Mutations in an antibody Fv directed at Q0ATU2

A helical lysine, the second of an adjacent pair, is the landmark of the surface considered here. It belongs to the target, the protein with UniProt accession Q0ATU2, and the binder is an antibody Fv of 233 residues. All structures and binding effects described here are predicted by computation, and none is measured.

Target sequence: MLDKKARIRTSREYRNVFEKGKRLSGRFLIIYYVENALDNNRFGFITNKKIGMAVIRNRIKRQLRAIVREYQGQVKNKHDIVLVARAGIGKSSFEGMEKDYIAIMKKAGLFARNANKID

Starting design: VH: QVQLVQSGAEVKKPGASVKVSCKASGYTFTSYDINWVRQATGQGLEWMGWMNPNSGNTGYAQKFQGRVTMTRNTSISTAYMELSSLRSEDTAVYYCARDLGYDSGDFYFDYWGQGTTVTVSS VL: QSVLTQPPSVSAAPGQKVTISCSGSSSNIGNNYVSWYQQLPGTAPKLLIYDNNKRPSGIPDRFSGSKSGTSATLGITGLQTGDEADYYCGTWDSSLSAGYVFGGGTKLTVL

Structure prediction before any mutation:
Amino acid sequence: MLDKKARIRTSREYRNVFEKGKRLSGRFLIIYYVENALDNNRFGFITNKKIGMAVIRNRIKRQLRAIVREYQGQVKNKHDIVLVARAGIGKSSFEGMEKDYIAIMKKAGLFARNANKID
Amino acid sequence: QVQLVQSGAEVKKPGASVKVSCKASGYTFTSYDINWVRQATGQGLEWMGWMNPNSGNTGYAQKFQGRVTMTRNTSISTAYMELSSLRSEDTAVYYCARDLGYDSGDFYFDYWGQGTTVTVSS
Amino acid sequence: QSVLTQPPSVSAAPGQKVTISCSGSSSNIGNNYVSWYQQLPGTAPKLLIYDNNKRPSGIPDRFSGSKSGTSATLGITGLQTGDEADYYCGTWDSSLSAGYVFGGGTKLTVL
């Protein structure tokens, strides 16, 4: 579970990222990201009704949080980052989501070091 | 109904560039990615890359990095693929294809253009 | 050189059944959804199956898809002469050179 300080919590915080941030799309995910004035990163997660029922959306959010937690130590600090699940993500594997996240974060220049794992 | 209509056939010399257009109709152009796929005569399908018409973001297959540029003009719902430093191996039919993008299910190509034949000969 | 392996050709008589295999790896078929495309002679490809086993509107139920492990299969029953085409599997490959990959294609002949 992400620390409370590492979470985007308010509608205003989300809106700031969407309005001022950069956008990159992967196969299963879209990220929006902007520099913040804090000494840490904050993450937000969006799943809409087109993904599926609430059980499915909650599973996807848990999986994305686990992925972000695994790599958060390698993310360049001082960024607000919102992950938006694309409609087809509910049919993806955990590994597929993870590799998509890694690819997008590398493409965005948000990793401080190479975060590739095996394979 | 959804249509992707491509520009006409091209004949080019080695070293030149080609730019193929793909005009979309029957849907919201900015809601779906456009992909480019080519097929040499008697050969299989080869994916070249994707382009998001809303942001202009792209992802190119490694083989085409540095030679391909995918763009769009959202005001006329048209996508473009430009391939530079042409060689005989680039002779193929080039297709644009819509993938399901942000609003849709998994990534697959549900509608295809009619194809554009590009011939590279000396 | 196709990342996904398909037989180069298959054939069967009208009214018969045929299957077309597509073999890949964990980075593609194993962890991603598979689609199938039909290409009739001289035409653009057409989506036949998506999400491993679903048919778009207008595709008859004699076309079916399945996936097991790192392999996918297209099934066609009640073969018609109009089914003579090339068939391609396709999926996302999540390896470091991430991108979409197609099988090498299978030519179906209806004899």

Numbering runs sequentially along each chain, which makes the landmark lysine K107. Binder residues are prefixed VH or VL, and unprefixed residues belong to the target. Each mutant is made from, and compared with, the best design so far, called the baseline. The first baseline is the starting design, which cannot be placed on the target with confidence.

Mutant 1. VH N52W in CDR-H2 introduces a large ring, VH F107Y in CDR-H3 adds a hydroxyl, and VL W92Q in CDR-L3 trades a ring for an amide. None of the old residues has an assignable contact. In predicted binding, the mutant is unchanged, and as poor as the start. It too lacks a reliable pose, so contacts offer no explanation, and the mutations are dropped.

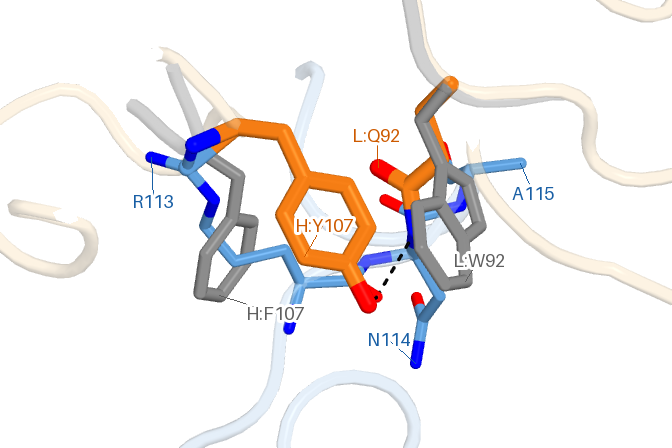
VL W92Q and VH F107Y near target R113, N114 and A115, with the old binder overlaid on the new pose (old side chains gray, new ones orange, target residues blue). These views use one predicted model apiece and draw its polar contacts as dashes; some don't hold up in repeat predictions, and the text doesn't count them.

Mutant 2. VH S31E adds an acid to CDR-H1, and VH D106E lengthens one in CDR-H3, again at positions with no defined partners. Predicted binding strength seems level with the baseline. The Fv still has no dependable placement, so extra charge and reach at these two positions appear insufficient. The starting design remains the baseline.

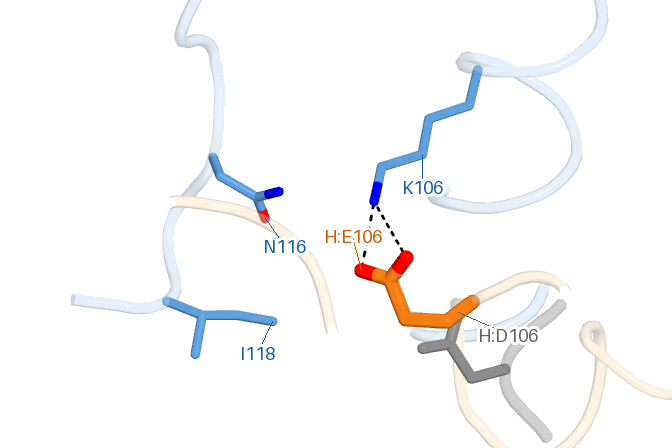
VH D106E near target K106, N116 and I118, with the old binder overlaid on the new pose.

Mutant 3. VH N54D and VH N57D turn two CDR-H2 amides into acids, alongside VH D106T in CDR-H3 and VL N31S in CDR-L1. The old residues have no established contacts. This mutant is predicted to bind the target far more tightly than the baseline. A defined pose emerges, in which VH D54 forms a salt bridge with R86, and VH D57 lies against L24 and hydrogen-bonds to the S25 backbone. VH T106 only grazes K106, as VL S31 does N114 and A115. The new carboxylates plausibly suit this basic surface, although no mutation is tested alone. All four enter the baseline.

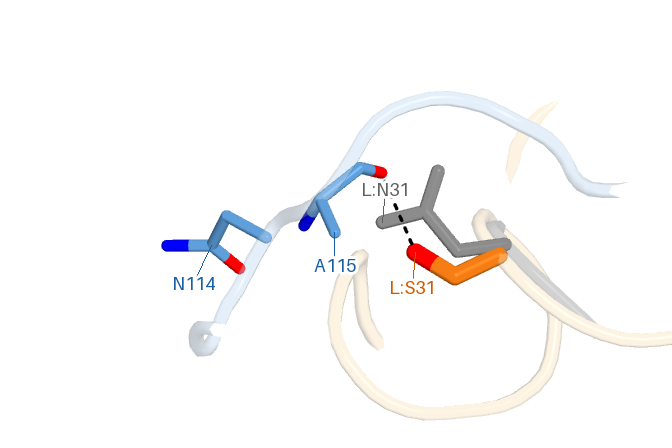
VL N31S near target N114 and A115, with the old binder overlaid on the new pose.

Mutant 4. VH S31N replaces a serine whose backbone hydrogen-bonds to R27, and VH T106E replaces the threonine that grazes K106. With this pair, computed binding is about flat against the baseline. VH N31 keeps the backbone bond, which needs no particular side chain, and VH E106 forms a salt bridge with K106. The bridge may be worth little, or the asparagine may offset it. The baseline stays as it is.

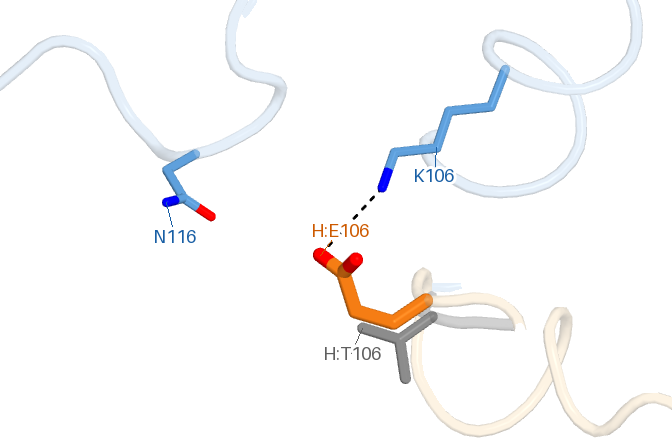
VH T106E with target K106 and N116.

Mutant 5. VH G105E alters a CDR-H3 glycine whose backbone hydrogen-bonds to K106, and VL S94V alters a CDR-L3 serine in faint contact with F111 and A112. Given these mutations, the mutant is expected to fall far short of the baseline in binding. It no longer has a reliable pose. Glycine allows tight turns and close approaches, so a glutamate may distort the loop despite its complementary charge, though the valine could also be responsible. Both are discarded.

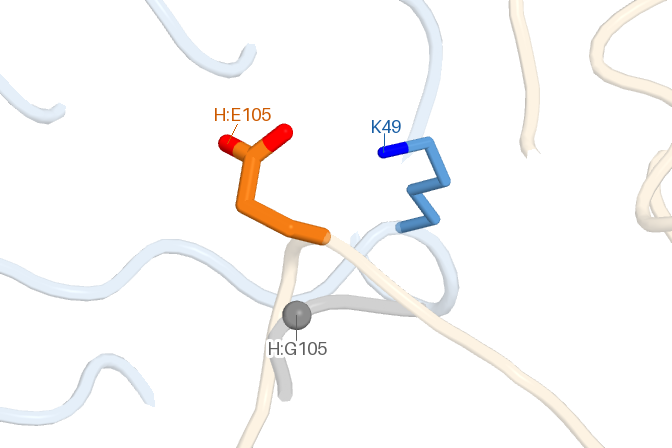
VH G105E near target K49, with the old binder overlaid on the new pose.

Mutant 6. VH N52H replaces an asparagine that hydrogen-bonds to the S25 backbone, and VH T106E again replaces the threonine beside K106. Carrying both, the binder is greatly impaired in modelled binding relative to the baseline. Its placement on the target becomes uncertain. Since mutant 4 tolerates VH E106, the histidine is the likelier cause: its ring probably cannot reproduce the amide's fit against the target strand. Neither mutation is kept.

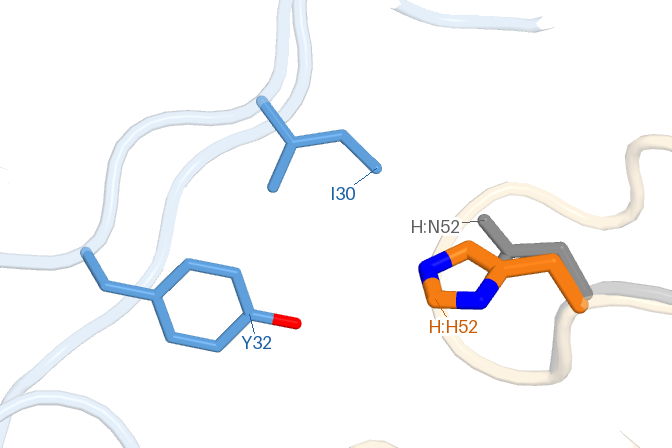
VH N52H near target I30 and target Y32, with the old binder overlaid on the new pose.

Mutant 7. VH G59S changes a CDR-H2 glycine with no persistent target contact, and VH T106E changes the threonine that brushes K106. In predicted binding, the mutant is slightly improved. VH E106 again pairs with K106, while VH S59 finds no lasting partner. The salt bridge is the visible gain, but it brings no net advantage in mutant 4, so an indirect contribution from the serine is possible. Both mutations join the baseline.

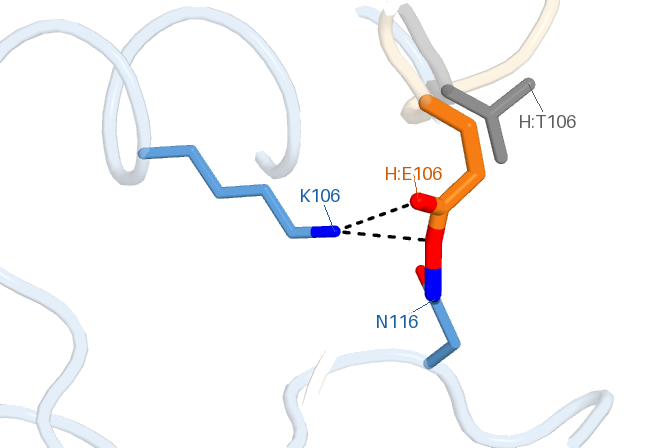
VH T106E alongside target K106 and N116.

Mutant 8. VH Y32W enlarges a CDR-H1 ring that just reaches R27, and VH S59G reverts the serine, which has no stable partner. Predicted binding strength seems lower than for the baseline. VH W32 now rests against R27, but the backbone hydrogen bond from VH S31 to that arginine disappears. VH G59 remains unengaged. The larger ring may disturb a polar contact worth more than the added packing, although the reversion may share the cost. The baseline is retained.

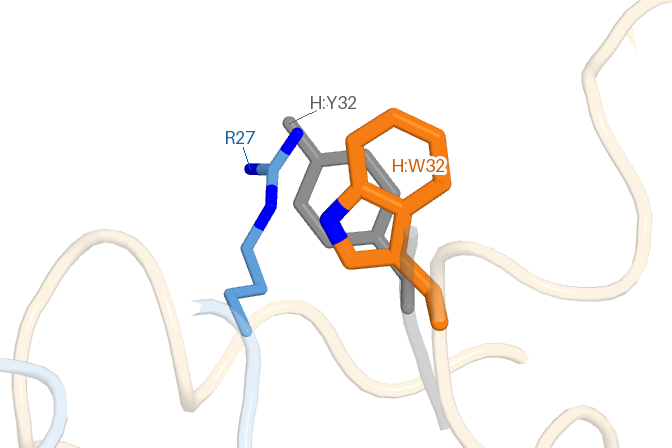
VH Y32W with target R27.

Mutant 9. VH D57H is combined with the same VH S59G reversion. In the baseline, VH D57 forms a salt bridge with R23, lies against L24 and hydrogen-bonds to the S25 backbone. This mutant is predicted to bind less tightly than the baseline. VH H57 sits against R23 and L24 but makes neither polar interaction, and VH G59 again has no steady partner. Loss of the carboxylate is the likely reason, as simple contact seems a poor substitute here. Both mutations are dropped.

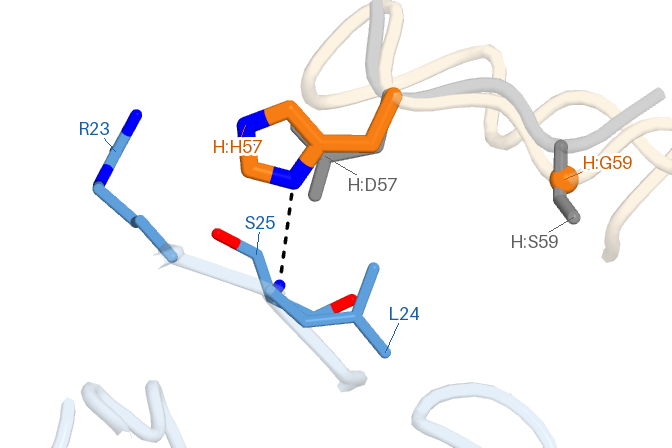
VH D57H and VH S59G with target R23, L24 and S25.

Mutant 10. VH S59G, VH L100S in CDR-H3 and VL L96I in CDR-L3 all alter residues without sustained target contact. They come with VL S31A, which replaces a serine that lies against N114 and hydrogen-bonds to its backbone. With these four, computed binding is up against the baseline. The first three positions remain unengaged, and VL A31 only skims R113 and N114. The contacts do not explain the gain, which might arise from altered loop conformation. All four are carried forward.

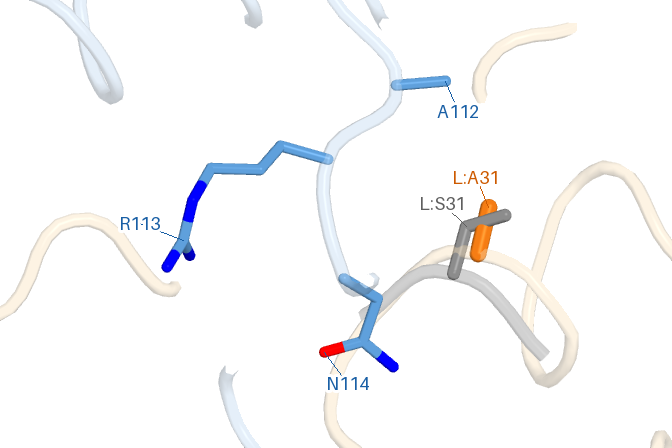
VL S31A with target A112, R113 and N114.

Mutant 11. VH S104W, made alone, puts a bulky ring in place of a CDR-H3 serine that lightly touches K99. Given this mutation, the mutant is expected to bind far more weakly than the baseline. VH W104 presses against K99, and new hydrogen bonds link VH Y102 to the S25 backbone, the VL A31 backbone to N116, and VL Y33 to D119. However, VH S31 loses its backbone bond to R27, and VH Y102 loses its packing against A103. The tryptophan probably shifts the interface into a poorer fit that the new bonds cannot repay. The serine stays.

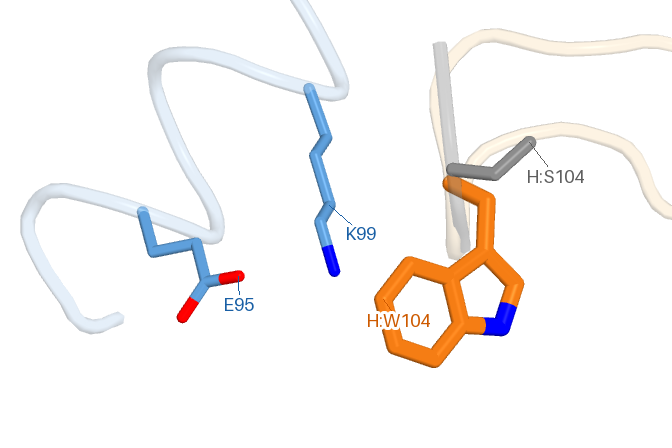
VH S104W with target E95 and K99.

Mutant 12. VH E106T replaces the glutamate paired with K106, and VL A31N replaces the alanine that skims R113 and N114. Carrying both, the binder is impaired in modelled binding relative to the baseline. VH T106 rests against N116, and the salt bridge is gone. VL N31 lies against R113 and N114 and hydrogen-bonds to N114 through its backbone, while the VH Y102 backbone gains a bond to R27. The lost charge pair may outweigh these additions, but the two mutations are not separated. Neither is kept.

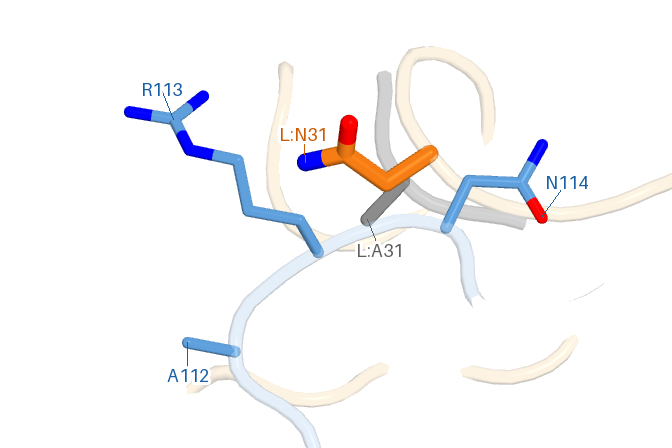
VL A31N with target A112, R113 and N114.

Mutant 13. VH Y108F removes a hydroxyl in CDR-H3, and VL I96L restores the original leucine. Neither old residue contacts the target consistently. In predicted binding, the mutant is slightly impaired. VH F108 remains unengaged, and VL L96 makes only glancing contact with K76, which leaves the small decline unexplained. The baseline stands.

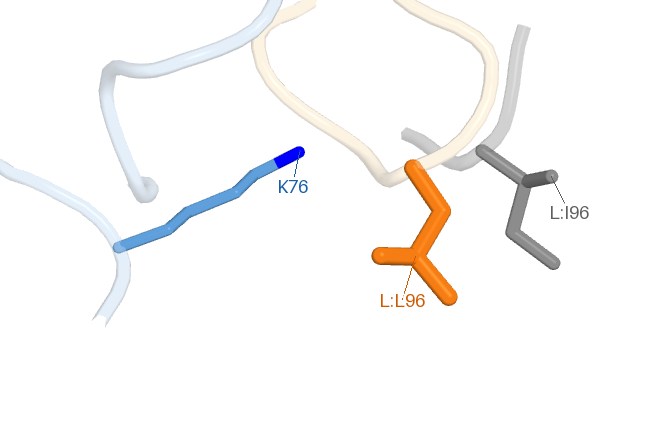
VL I96L with target K76.

Mutant 14. VH S31G removes the side chain of the serine whose backbone bonds to R27, and VL N32D converts a CDR-L1 asparagine that hydrogen-bonds to K106 into an acid. Predicted binding strength seems about level with the baseline. VH G31 keeps the backbone bond, and VL D32 forms a salt bridge with K106. The backbones of VH Y102 and VL G30 gain hydrogen bonds to R27 and R113, respectively, and VL A31 settles against R113. Because K106 already pairs with VH E106, another acid may add little, or the glycine's flexibility may cancel a gain. The mutations are not adopted.

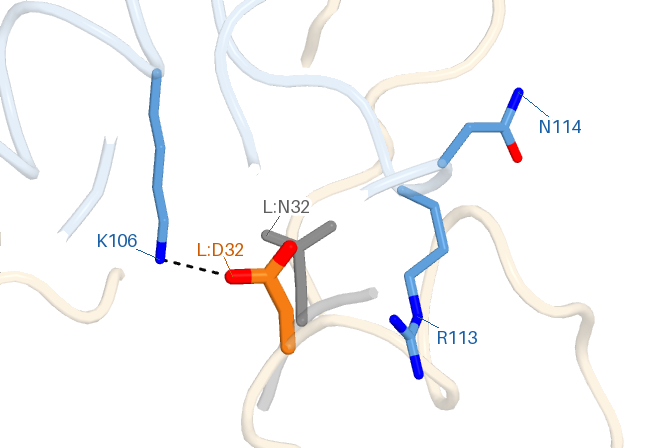
VL N32D with target K106, R113 and N114.

The best design overall is mutant 10, which has a confidently modelled interface and is predicted to bind far better than the start. Its net mutations are VH N54D, VH N57D, VH L100S, VH D106E, VL N31A and VL L96I.

Final design: VH: QVQLVQSGAEVKKPGASVKVSCKASGYTFTSYDINWVRQATGQGLEWMGWMNPDSGDTGYAQKFQGRVTMTRNTSISTAYMELSSLRSEDTAVYYCARDSGYDSGEFYFDYWGQGTTVTVSS VL: QSVLTQPPSVSAAPGQKVTISCSGSSSNIGANYVSWYQQLPGTAPKLLIYDNNKRPSGIPDRFSGSKSGTSATLGITGLQTGDEADYYCGTWDSSISAGYVFGGGTKLTVL

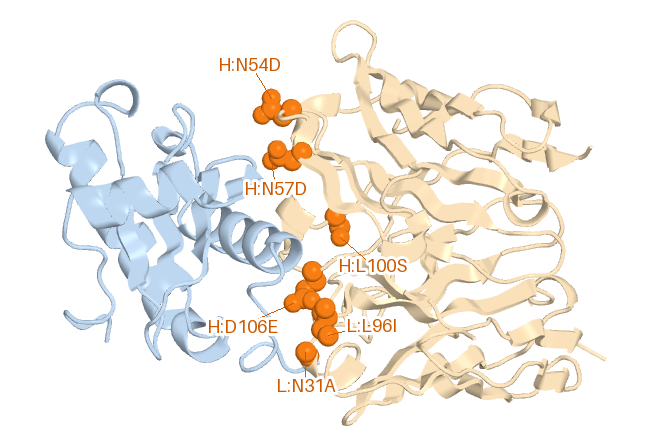
The whole final complex, with the target pale blue, the binder pale orange and the side chains that differ from the start as orange spheres.

The predictions favor a binder that meets this target's basic side chains with well-placed acids. In CDR-H2, VH D54 pairs with R86 and VH D57 with R23, while VH D57 and the compact amide of VH N52 hydrogen-bond to the S25 backbone. Elsewhere, VH D103 pairs with R27, VH D33 and VH D99 with K107, and VH E106 with K106, which also bonds to VL N32.

Aromatic side chains supply the packing, plausibly using the long aliphatic stems of the basic residues. VH W50 covers L24 and K107, VH Y102 lies along G26, R27 and A103, and VH F107 and VL W92 rest against K106 and K107. These roles are read from the modelled complex and are not tested individually.

The predictions also favor small residues in the middle of CDR-H3, with serine preferred to tryptophan at VH 104 and glycine probably best left at VH 105. On the less direct evidence of combined mutations, they disfavor histidine at VH 52 or VH 57 and tryptophan at VH 32. Extra contacts alone do not reliably improve predicted binding, and the changes to avoid are those that gain them at the expense of existing salt bridges or the backbone hydrogen bonds to S25 and R27.